# Editing a minibinder against an actinomycete DUF3037 protein

The binder covered a patch of the target built from a helix rich in small, nonpolar side chains, an adjacent tryptophan and two neighboring loops, with charged residues around the rim. The target was a DUF3037 domain-containing protein from Actinomycetes, and the binder was a 71-residue minibinder. All structures and binding effects described here were computed, and none was measured.

Target sequence: MAARSAGQAGSAAVNEGTCAERDVFEYALLRVVPRVERGETMNAGVVLYCRARSLVVARTHLDEDRLRALDPHADPVGVRAALHAAERVCDGGDAAGQAAGDAPGSRFRWLVAPRSTVVQPGPVHTGLTCDPEAEAERLLELLVR

Starting binder: QDDSEFLLKAFKFEMKYALRNYKRRGGPSKKEKERAFEQTFERYKILFKNKDGLKELAKTYKFFKDKFKFQ

Co-folded model of the target and the binder:
Amino acid sequence: MAARSAGQAGSAAVNEGTCAERDVFEYALLRVVPRVERGETMNAGVVLYCRARSLVVARTHLDEDRLRALDPHADPVGVRAALHAAERVCDGGDAAGQAAGDAPGSRFRWLVAPRSTVVQPGPVHTGLTCDPEAEAERLLELLVR
Amino acid sequence: QDDSEFLLKAFKFEMKYALRNYKRRGGPSKKEKERAFEQTFERYKILFKNKDGLKELAKTYKFFKDKFKFQ
């Protein structure tokens, strides 16, 4: 990527949505593990990070029928709360947090760190996109819904 | 609005989840459970905006950590 013109990000005159300027993004799925001892997972969200845009976004969707099929005793209210907490990590509403200006990269790292909890991240993948927020929505539709 | 109460409820759910399965054959090892406890606590710490909320989070974490030793 060193051959990219230094003004490509500074080519603000180019309309948004053109694919002439693609940015690297990283993403992981957010998975629900209703019973850790069985190791079964279901996709329930996506978290996406784009360093060039200082952007981290999470989108979640809990299919309660699928959850019930994996574990008829699951607590969907609790699972939704855990997914919602993950979305709050990405929301800009924490600007007045303990340390002002926590970088989106730090919040992405929080969300994708391996853990044996009810919501677990999948592996981190990379790609290129002209529109990171649209990419997050596309990934949610393709891989989660 | 005070996100501390909501976040504490979410944290309690995650800790209860981890605790439920620690005695079953085929579940995570003791080290994996301890790591999950510690990582969950560290992750939730960054979401709290004030000292009172952090104090309640720490008390809740200690309660579950002590209970884990009984499970």
């Amino acid at each position: 990527m060193a051959a990219r013109s230094a003004g490509q990000a500074g080519s603000a005159a180019v309309n948004e949505g053109t694919c002439a300027e693609r940015d690297v993004f990283e993403y992981a799925l957010l998975r629900v593990v209703p019973r850790v001892e069985r190791g079964e997972t279901m996709n329930a969200g996506v978290v996406l990070y784009c360093r060039a845009r200082s952007l981290v976004v999470a989108r979640t969707h809990l299919d309660e029928d699928r959850l019930r099929a994996l574990d008829p005793h699951a607590d969907p209210v609790g699972v939704r709360a855990a997914l919602h907490a993950a979305e709050r990590v990405c929301d800009g509403g924490d600007a007045a947090g303990q340390a002002a200006g926590d970088a989106p990269g730090s919040r992405f790292r929080w969300l994708v760190a391996p853990r044996s909890t009810v919501v677990q991240p999948g592996p981190v993948h990379t790609g290129l996109t002209c529109d990171p927020e649209a990419e997050a929505e596309r990934l949610l539709e393709l891989l989660v819904r | 609005q005070d996100d501390s109460e909501f976040l504490l409820k979410a944290f309690k759910f995650e800790m209860k989840y981890a605790l439920r399965n620690y005695k079953r054959r085929g579940g995570p090892s003791k080290k994996e459970k301890e790591r999950a406890f510690e990582q969950t606590f560290e992750r939730y710490k960054i979401l709290f905006k004030n000292k009172d909320g952090l104090k309640e989070l720490a008390k809740t974490y200690k309660f579950f950590k002590d209970k884990f030793k009984f499970q």

In the starting model, the binder's first helix lay along target A81, A82 and H84 and reached T117 and V118. Its second helix met target A85, V89, W110 and R115, and the connecting loop touched target V36 and E37. Each design was compared with its parent, the best design up to that point. Edits always refer to binder positions.

## 1. R43H/I46T

R43H/I46T was predicted to bind worse than the parent. On the binder's second helix, R43 had hydrogen-bonded to the backbone of target W110 and lain against W110 and R115, while I46 also touched W110. The variant had no reliable placement on the target. Both edits altered the tryptophan's surroundings, so their effects could not be separated.

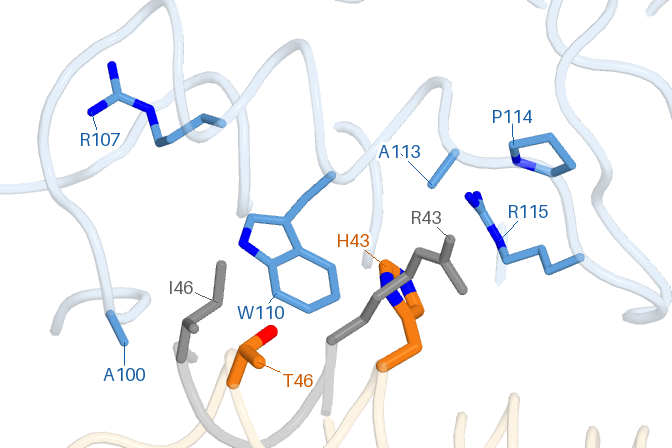
R43H/I46T near target W110 and R115, with old side chains in gray, new ones in orange and target residues in blue. The close-ups each come from a single predicted structure, whose polar contacts are dashed; a bond that most other predictions lack is treated as absent in the text.

## 2. R24F/Y44F

With R24F/Y44F, predicted affinity decreased. Binder loop residue R24 had formed a salt bridge with target E37, and Y44 on the second helix had rested on target A85. The new contacts were uncertain. Phenylalanine cannot make a salt bridge, a plausible cost, although Y44 lost its hydroxyl at the same time.

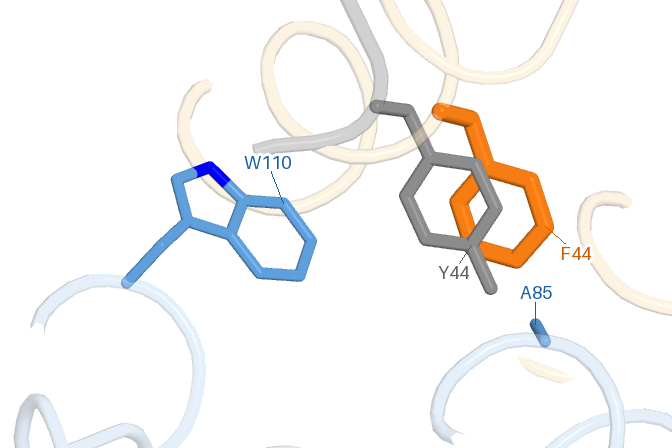
Y44F beside target A85 and W110.

## 3. Y44L/N50L

Y44L/N50L was predicted to bind far more weakly. A smaller aliphatic side chain replaced the ring that had met target A85, while binder N50, in a loop, had no consistent target contact to lose. No dependable arrangement emerged, and the old contacts did little to explain so large a drop.

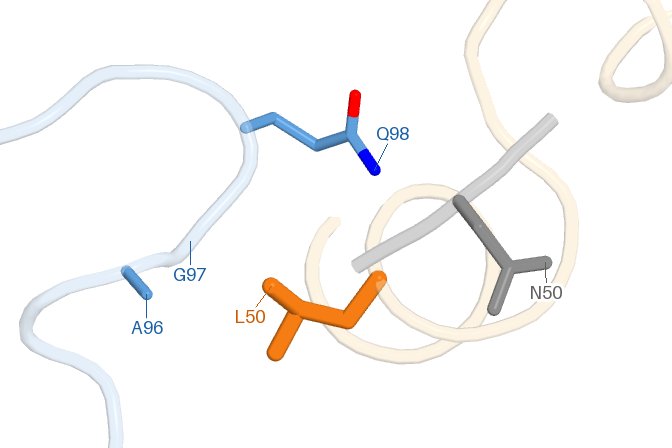
N50L near target A96, G97 and Q98, with the variant superimposed on the parent's pose.

## 4. F13W/P28A

Predicted affinity decreased for F13W/P28A. F13, on the binder's first helix, had nestled among target D75, G78, V79 and V118, and loop residue P28 had touched target V36. The variant's position was unresolved. Tryptophan may have been too bulky for the space over the glycine, or removing proline may have loosened the loop.

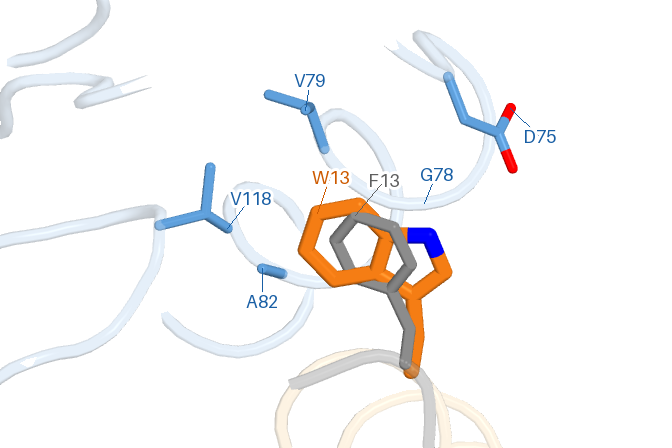
F13W among target D75, G78, V79, A82 and V118.

## 5. R43Y/Y44E

The R43Y/Y44E design was predicted to bind worse. It replaced both the arginine that bonded to the target's W110 backbone and the tyrosine against target A85, and it yielded no trustworthy complex. A carboxylate is generally a poor partner for a nonpolar surface, but the tyrosine introduced at 43 could also have contributed.

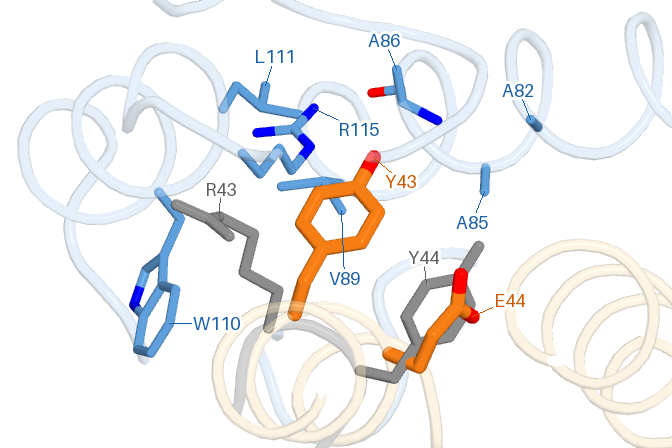
R43Y/Y44E with target A85, V89, W110 and R115.

## 6. N21H/Y44F

N21H/Y44F decreased predicted affinity. N21, on the binder's first helix, had only grazed target V36, and the new contacts could not be established. Every design that replaced Y44 had now fared worse, hinting that the tyrosine mattered beyond its contact with target A85, but each had also carried another edit.

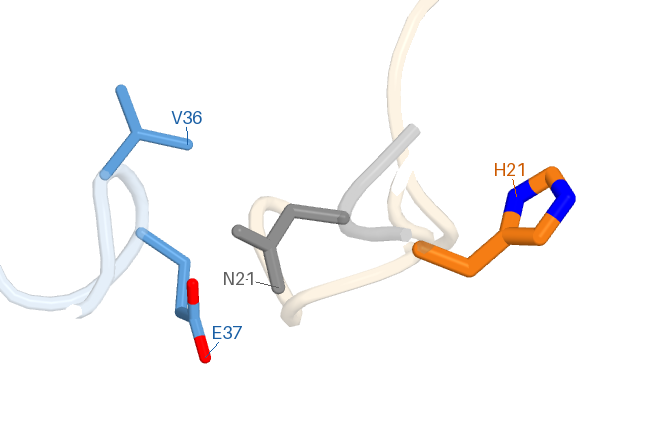
N21H beside target V36 and E37.

## 7. L7Y

L7Y left predicted affinity about the same. The leucine, on the binder's first helix, had scarcely reached target A85. Tyrosine extended to target H84 and R88 and hydrogen-bonded to R88, while binder L47 lost contact with target V89. The gain and loss may have offset each other, and the edit was not kept.

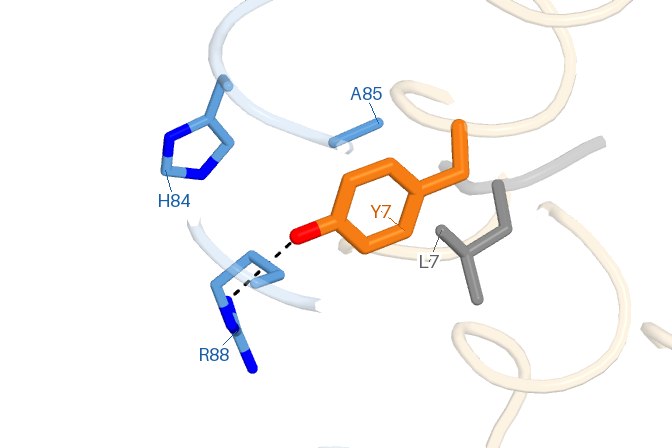
L7Y beside target H84, A85 and R88.

## 8. R43H/I46V

R43H/I46V was predicted to bind more weakly. Valine kept binder position 46 nonpolar but shortened the side chain that had touched target W110, and the complex was again poorly defined. Polarity at 46 therefore seemed insufficient to explain design 1. Both designs shared a histidine at 43 and a smaller residue at 46, leaving either as a possible cause.

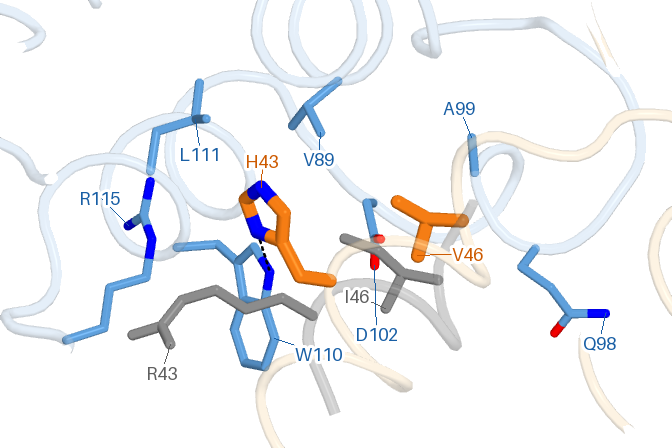
R43H/I46V near target V89, W110 and R115.

## 9. N21Q

Predicted affinity was essentially unchanged by N21Q. The longer glutamine made fuller contact with target V36 than asparagine had, but binder Y17 stopped leaning on that same valine. One contact had apparently been traded for another, and the starting binder remained the parent.

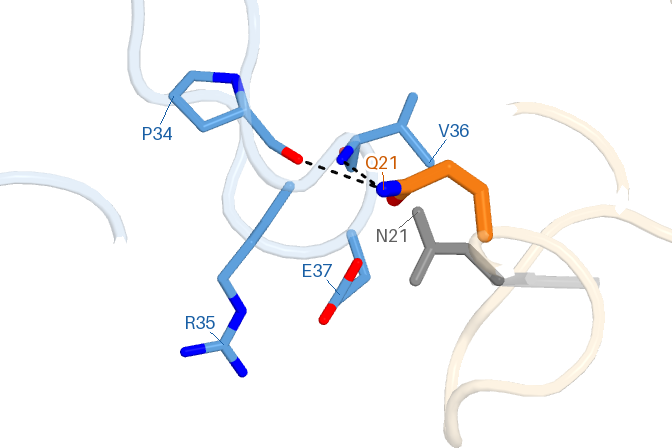
N21Q near target P34, R35, V36 and E37.

## 10. A10V/R20L

With A10V/R20L, predicted affinity increased. On the binder's first helix, A10 had touched only target A81, whereas valine spanned A81, A82 and A85. Position 20 had no persistent target contact as arginine or leucine. The binder also shifted: its F6 gained target A85 and R88, its E14 gained target T117, and its Y44 left A85.

A branched, nonpolar side chain would suit the shallow surface formed by these alanines, although neither edit was tested alone. Both were carried forward in the new parent.

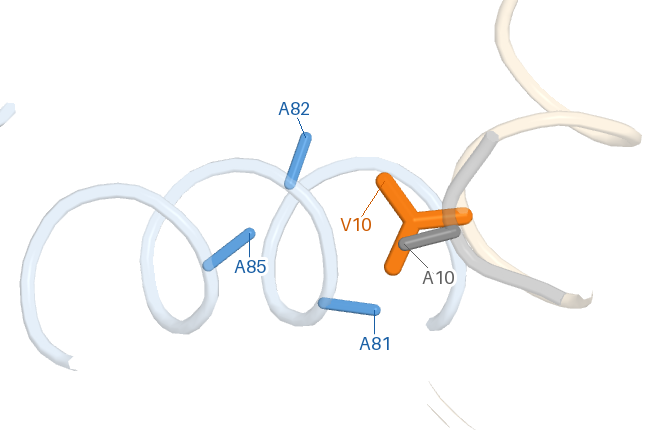
A10V against target A81, A82 and A85.

## 11. R24D/G27N

R24D/G27N was predicted to bind much worse. In the parent's loop, R24 had lain against target R35 and E37, forming a salt bridge with the glutamate, while G27 had just brushed E37. The variant had no well-defined binding mode. Aspartate might have repelled E37, and losing glycine might have restricted the loop's shape.

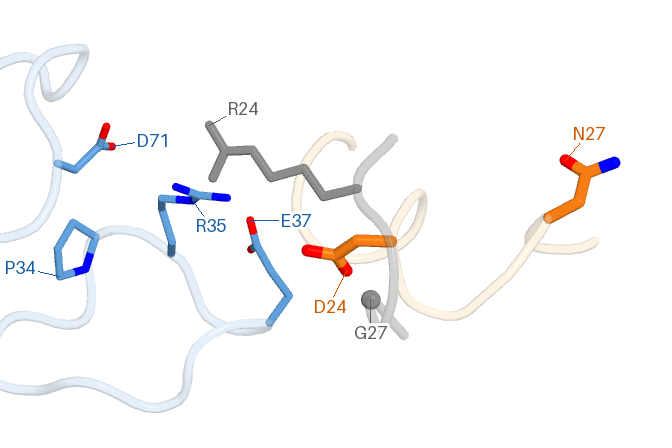
R24D/G27N near target R35 and E37.

## 12. R43V

R43V alone sharply decreased predicted affinity. Binder R43 had contacted target W110 and R115, with hydrogen bonds to W110 from both its backbone and its side chain. The valine variant could not be placed reliably. Valine removed a positive charge next to R115, but it was probably too short to cover the site and had no side-chain hydrogen bond to offer.

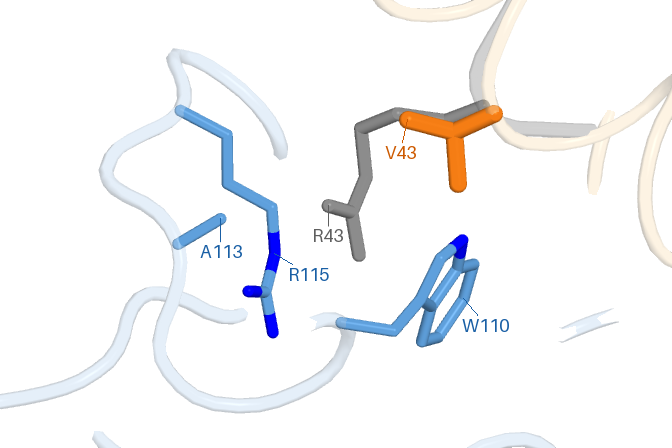
R43V near target W110, A113 and R115, with the variant overlaid on the parent's pose.

## 13. R24F

On its own, R24F was predicted to bind more weakly. Phenylalanine still touched target E37 but lost the salt bridge and the contact with target R35. Farther away, binder F6 and V10 both lost target A85. The result suggested that the arginine's pairing with E37 outweighed any repulsion from R35, consistent with designs 2 and 11.

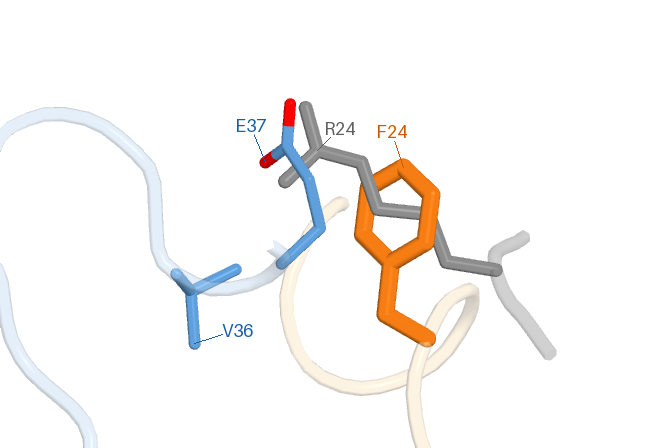
R24F beside target V36 and E37, with the parent binder superimposed on the new pose.

## 14. F13L/R43K

For F13L/R43K, predicted affinity decreased greatly. Leucine removed the ring seated among target D75, G78, V79 and V118, while lysine kept a positive charge near target R115 without arginine's flat, hydrogen-bonding end. The new contacts were indeterminate. Although both edits looked conservative, they altered separate parts of the interface, and either could have driven the loss.

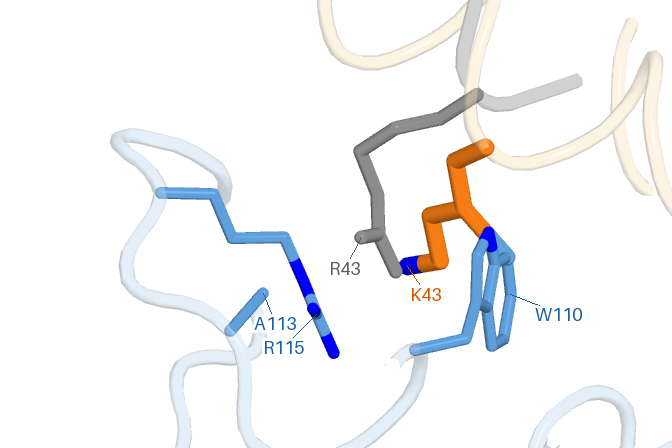
R43K beside target W110, A113 and R115.

## 15. R43H

R43H was predicted to bind more tightly. Histidine preserved the arginine's contacts with target W110 and R115 and its hydrogen bonds to W110, and added further hydrogen bonding to that tryptophan. Being mostly neutral, it also removed the like-charge pairing with R115. Elsewhere, binder Y17 gained target P34 and binder T40 gained target T117.

Set against valine, histidine suggested that removing the charge helped when coverage and hydrogen bonding were preserved. It also cast suspicion on the I46 edits in designs 1 and 8, though those had a different parent. R43H was carried forward.

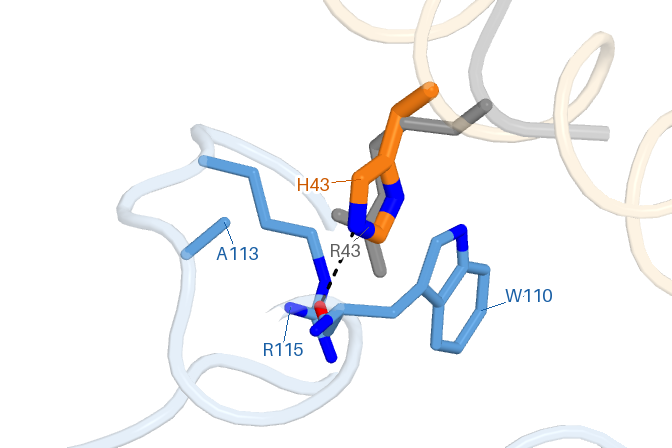
R43H with target W110, A113 and R115.

## 16. Y17L/T40K

Y17L/T40K was predicted to bind far worse. Y17, on the binder's first helix, had hydrogen-bonded to the backbone of target V33 and lain against V33, P34, T117 and V118. T40, on the second helix, had touched target T117. No credible complex was obtained. Leucine could not supply the tyrosine's hydrogen bond, and lysine may have crowded T117, but the two effects were not separated.

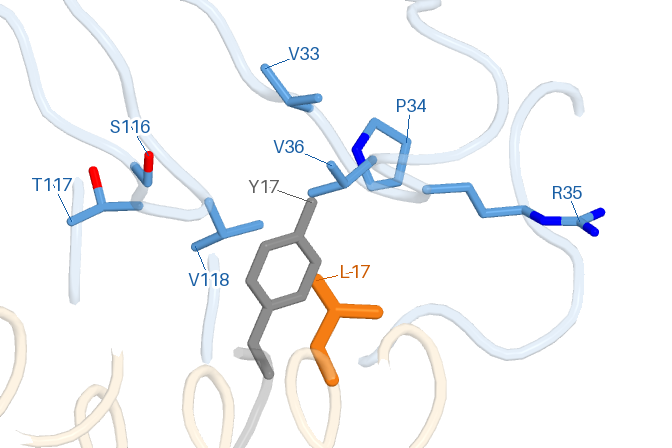
Y17L among target V33, P34, T117 and V118.

## 17. R25L

Predicted affinity decreased with R25L. The arginine, in the binder's loop, had only skimmed target E37, and leucine made no lasting target contact. That small difference did not readily explain the loss, although a positive charge near E37 may have helped at a distance.

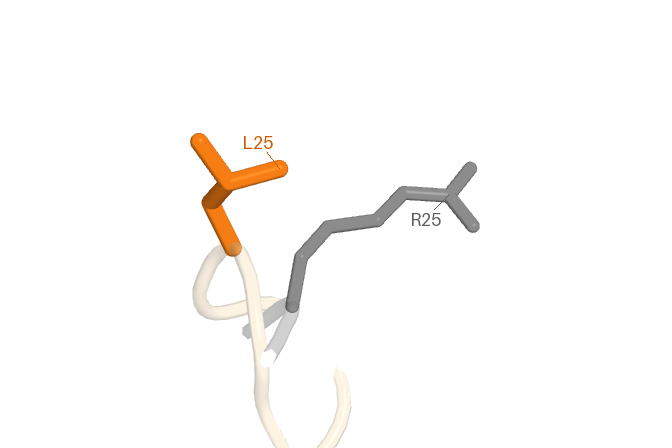
R25L, with no target residue close enough to be drawn.

## 18. L7Y

L7Y, made on the parent carrying A10V/R20L/R43H, was predicted to bind much more tightly. Where leucine had hardly touched target A85, tyrosine lay against A85, R88 and V89. Binder Y17 lost target P34 and binder K49 lost target Q98, but binder L47 was in contact with V89.

In design 7, the same tyrosine had met target H84 and R88 with no net predicted benefit. The shift that accompanied A10V/R20L may have directed the ring toward a more nonpolar stretch of the target helix. The edit was kept.

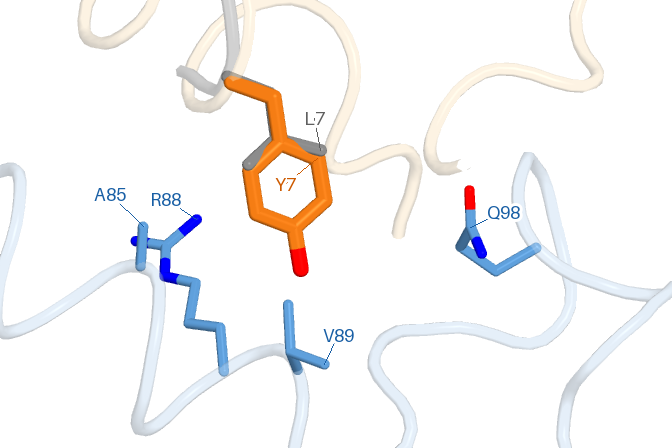
L7Y near target A85, R88, V89 and Q98.

## What the predictions favored on this target

The best design overall carried L7Y/A10V/R20L/R43H. It was predicted to bind far better than the starting binder, and its interface was modelled with confidence.

Final binder: QDDSEFYLKVFKFEMKYALLNYKRRGGPSKKEKERAFEQTFEHYKILFKNKDGLKELAKTYKFFKDKFKFQ

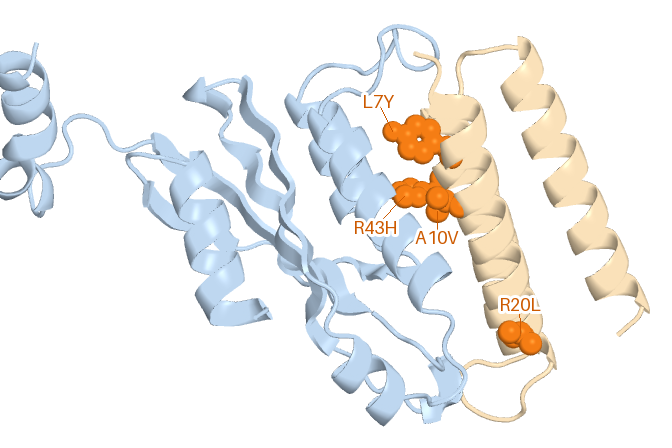
The final complex, with the target in pale blue, the binder in pale orange and side chains that differ from the start as orange spheres.

Along the target helix from G78 to V89, the predictions favored broad nonpolar coverage: aromatic rings at binder positions 6, 7 and 13, with a compact, branched valine at 10. Tyrosine at 7 helped only on the later parent, and the contribution of V10 was never separated from that of L20. At target W110 and R115, the predictions favored histidine at binder position 43, which offered a ring and hydrogen bonds with little charge, flanked by nonpolar I46 and L47.

Polar contacts completed the modelled interface. Binder Y17 and E14 hydrogen-bonded to the backbones of target V33 and V118, respectively, while binder D3 paired with target R88 and binder R24 with target E37.

The clearest changes to avoid were valine at 43 and nonpolar replacements for R24 or R25, each of which decreased predicted affinity on its own. Replacing F13, Y17, Y44 or I46 also accompanied weaker predicted binding, but only in paired edits, so the case for keeping those residues was more tentative.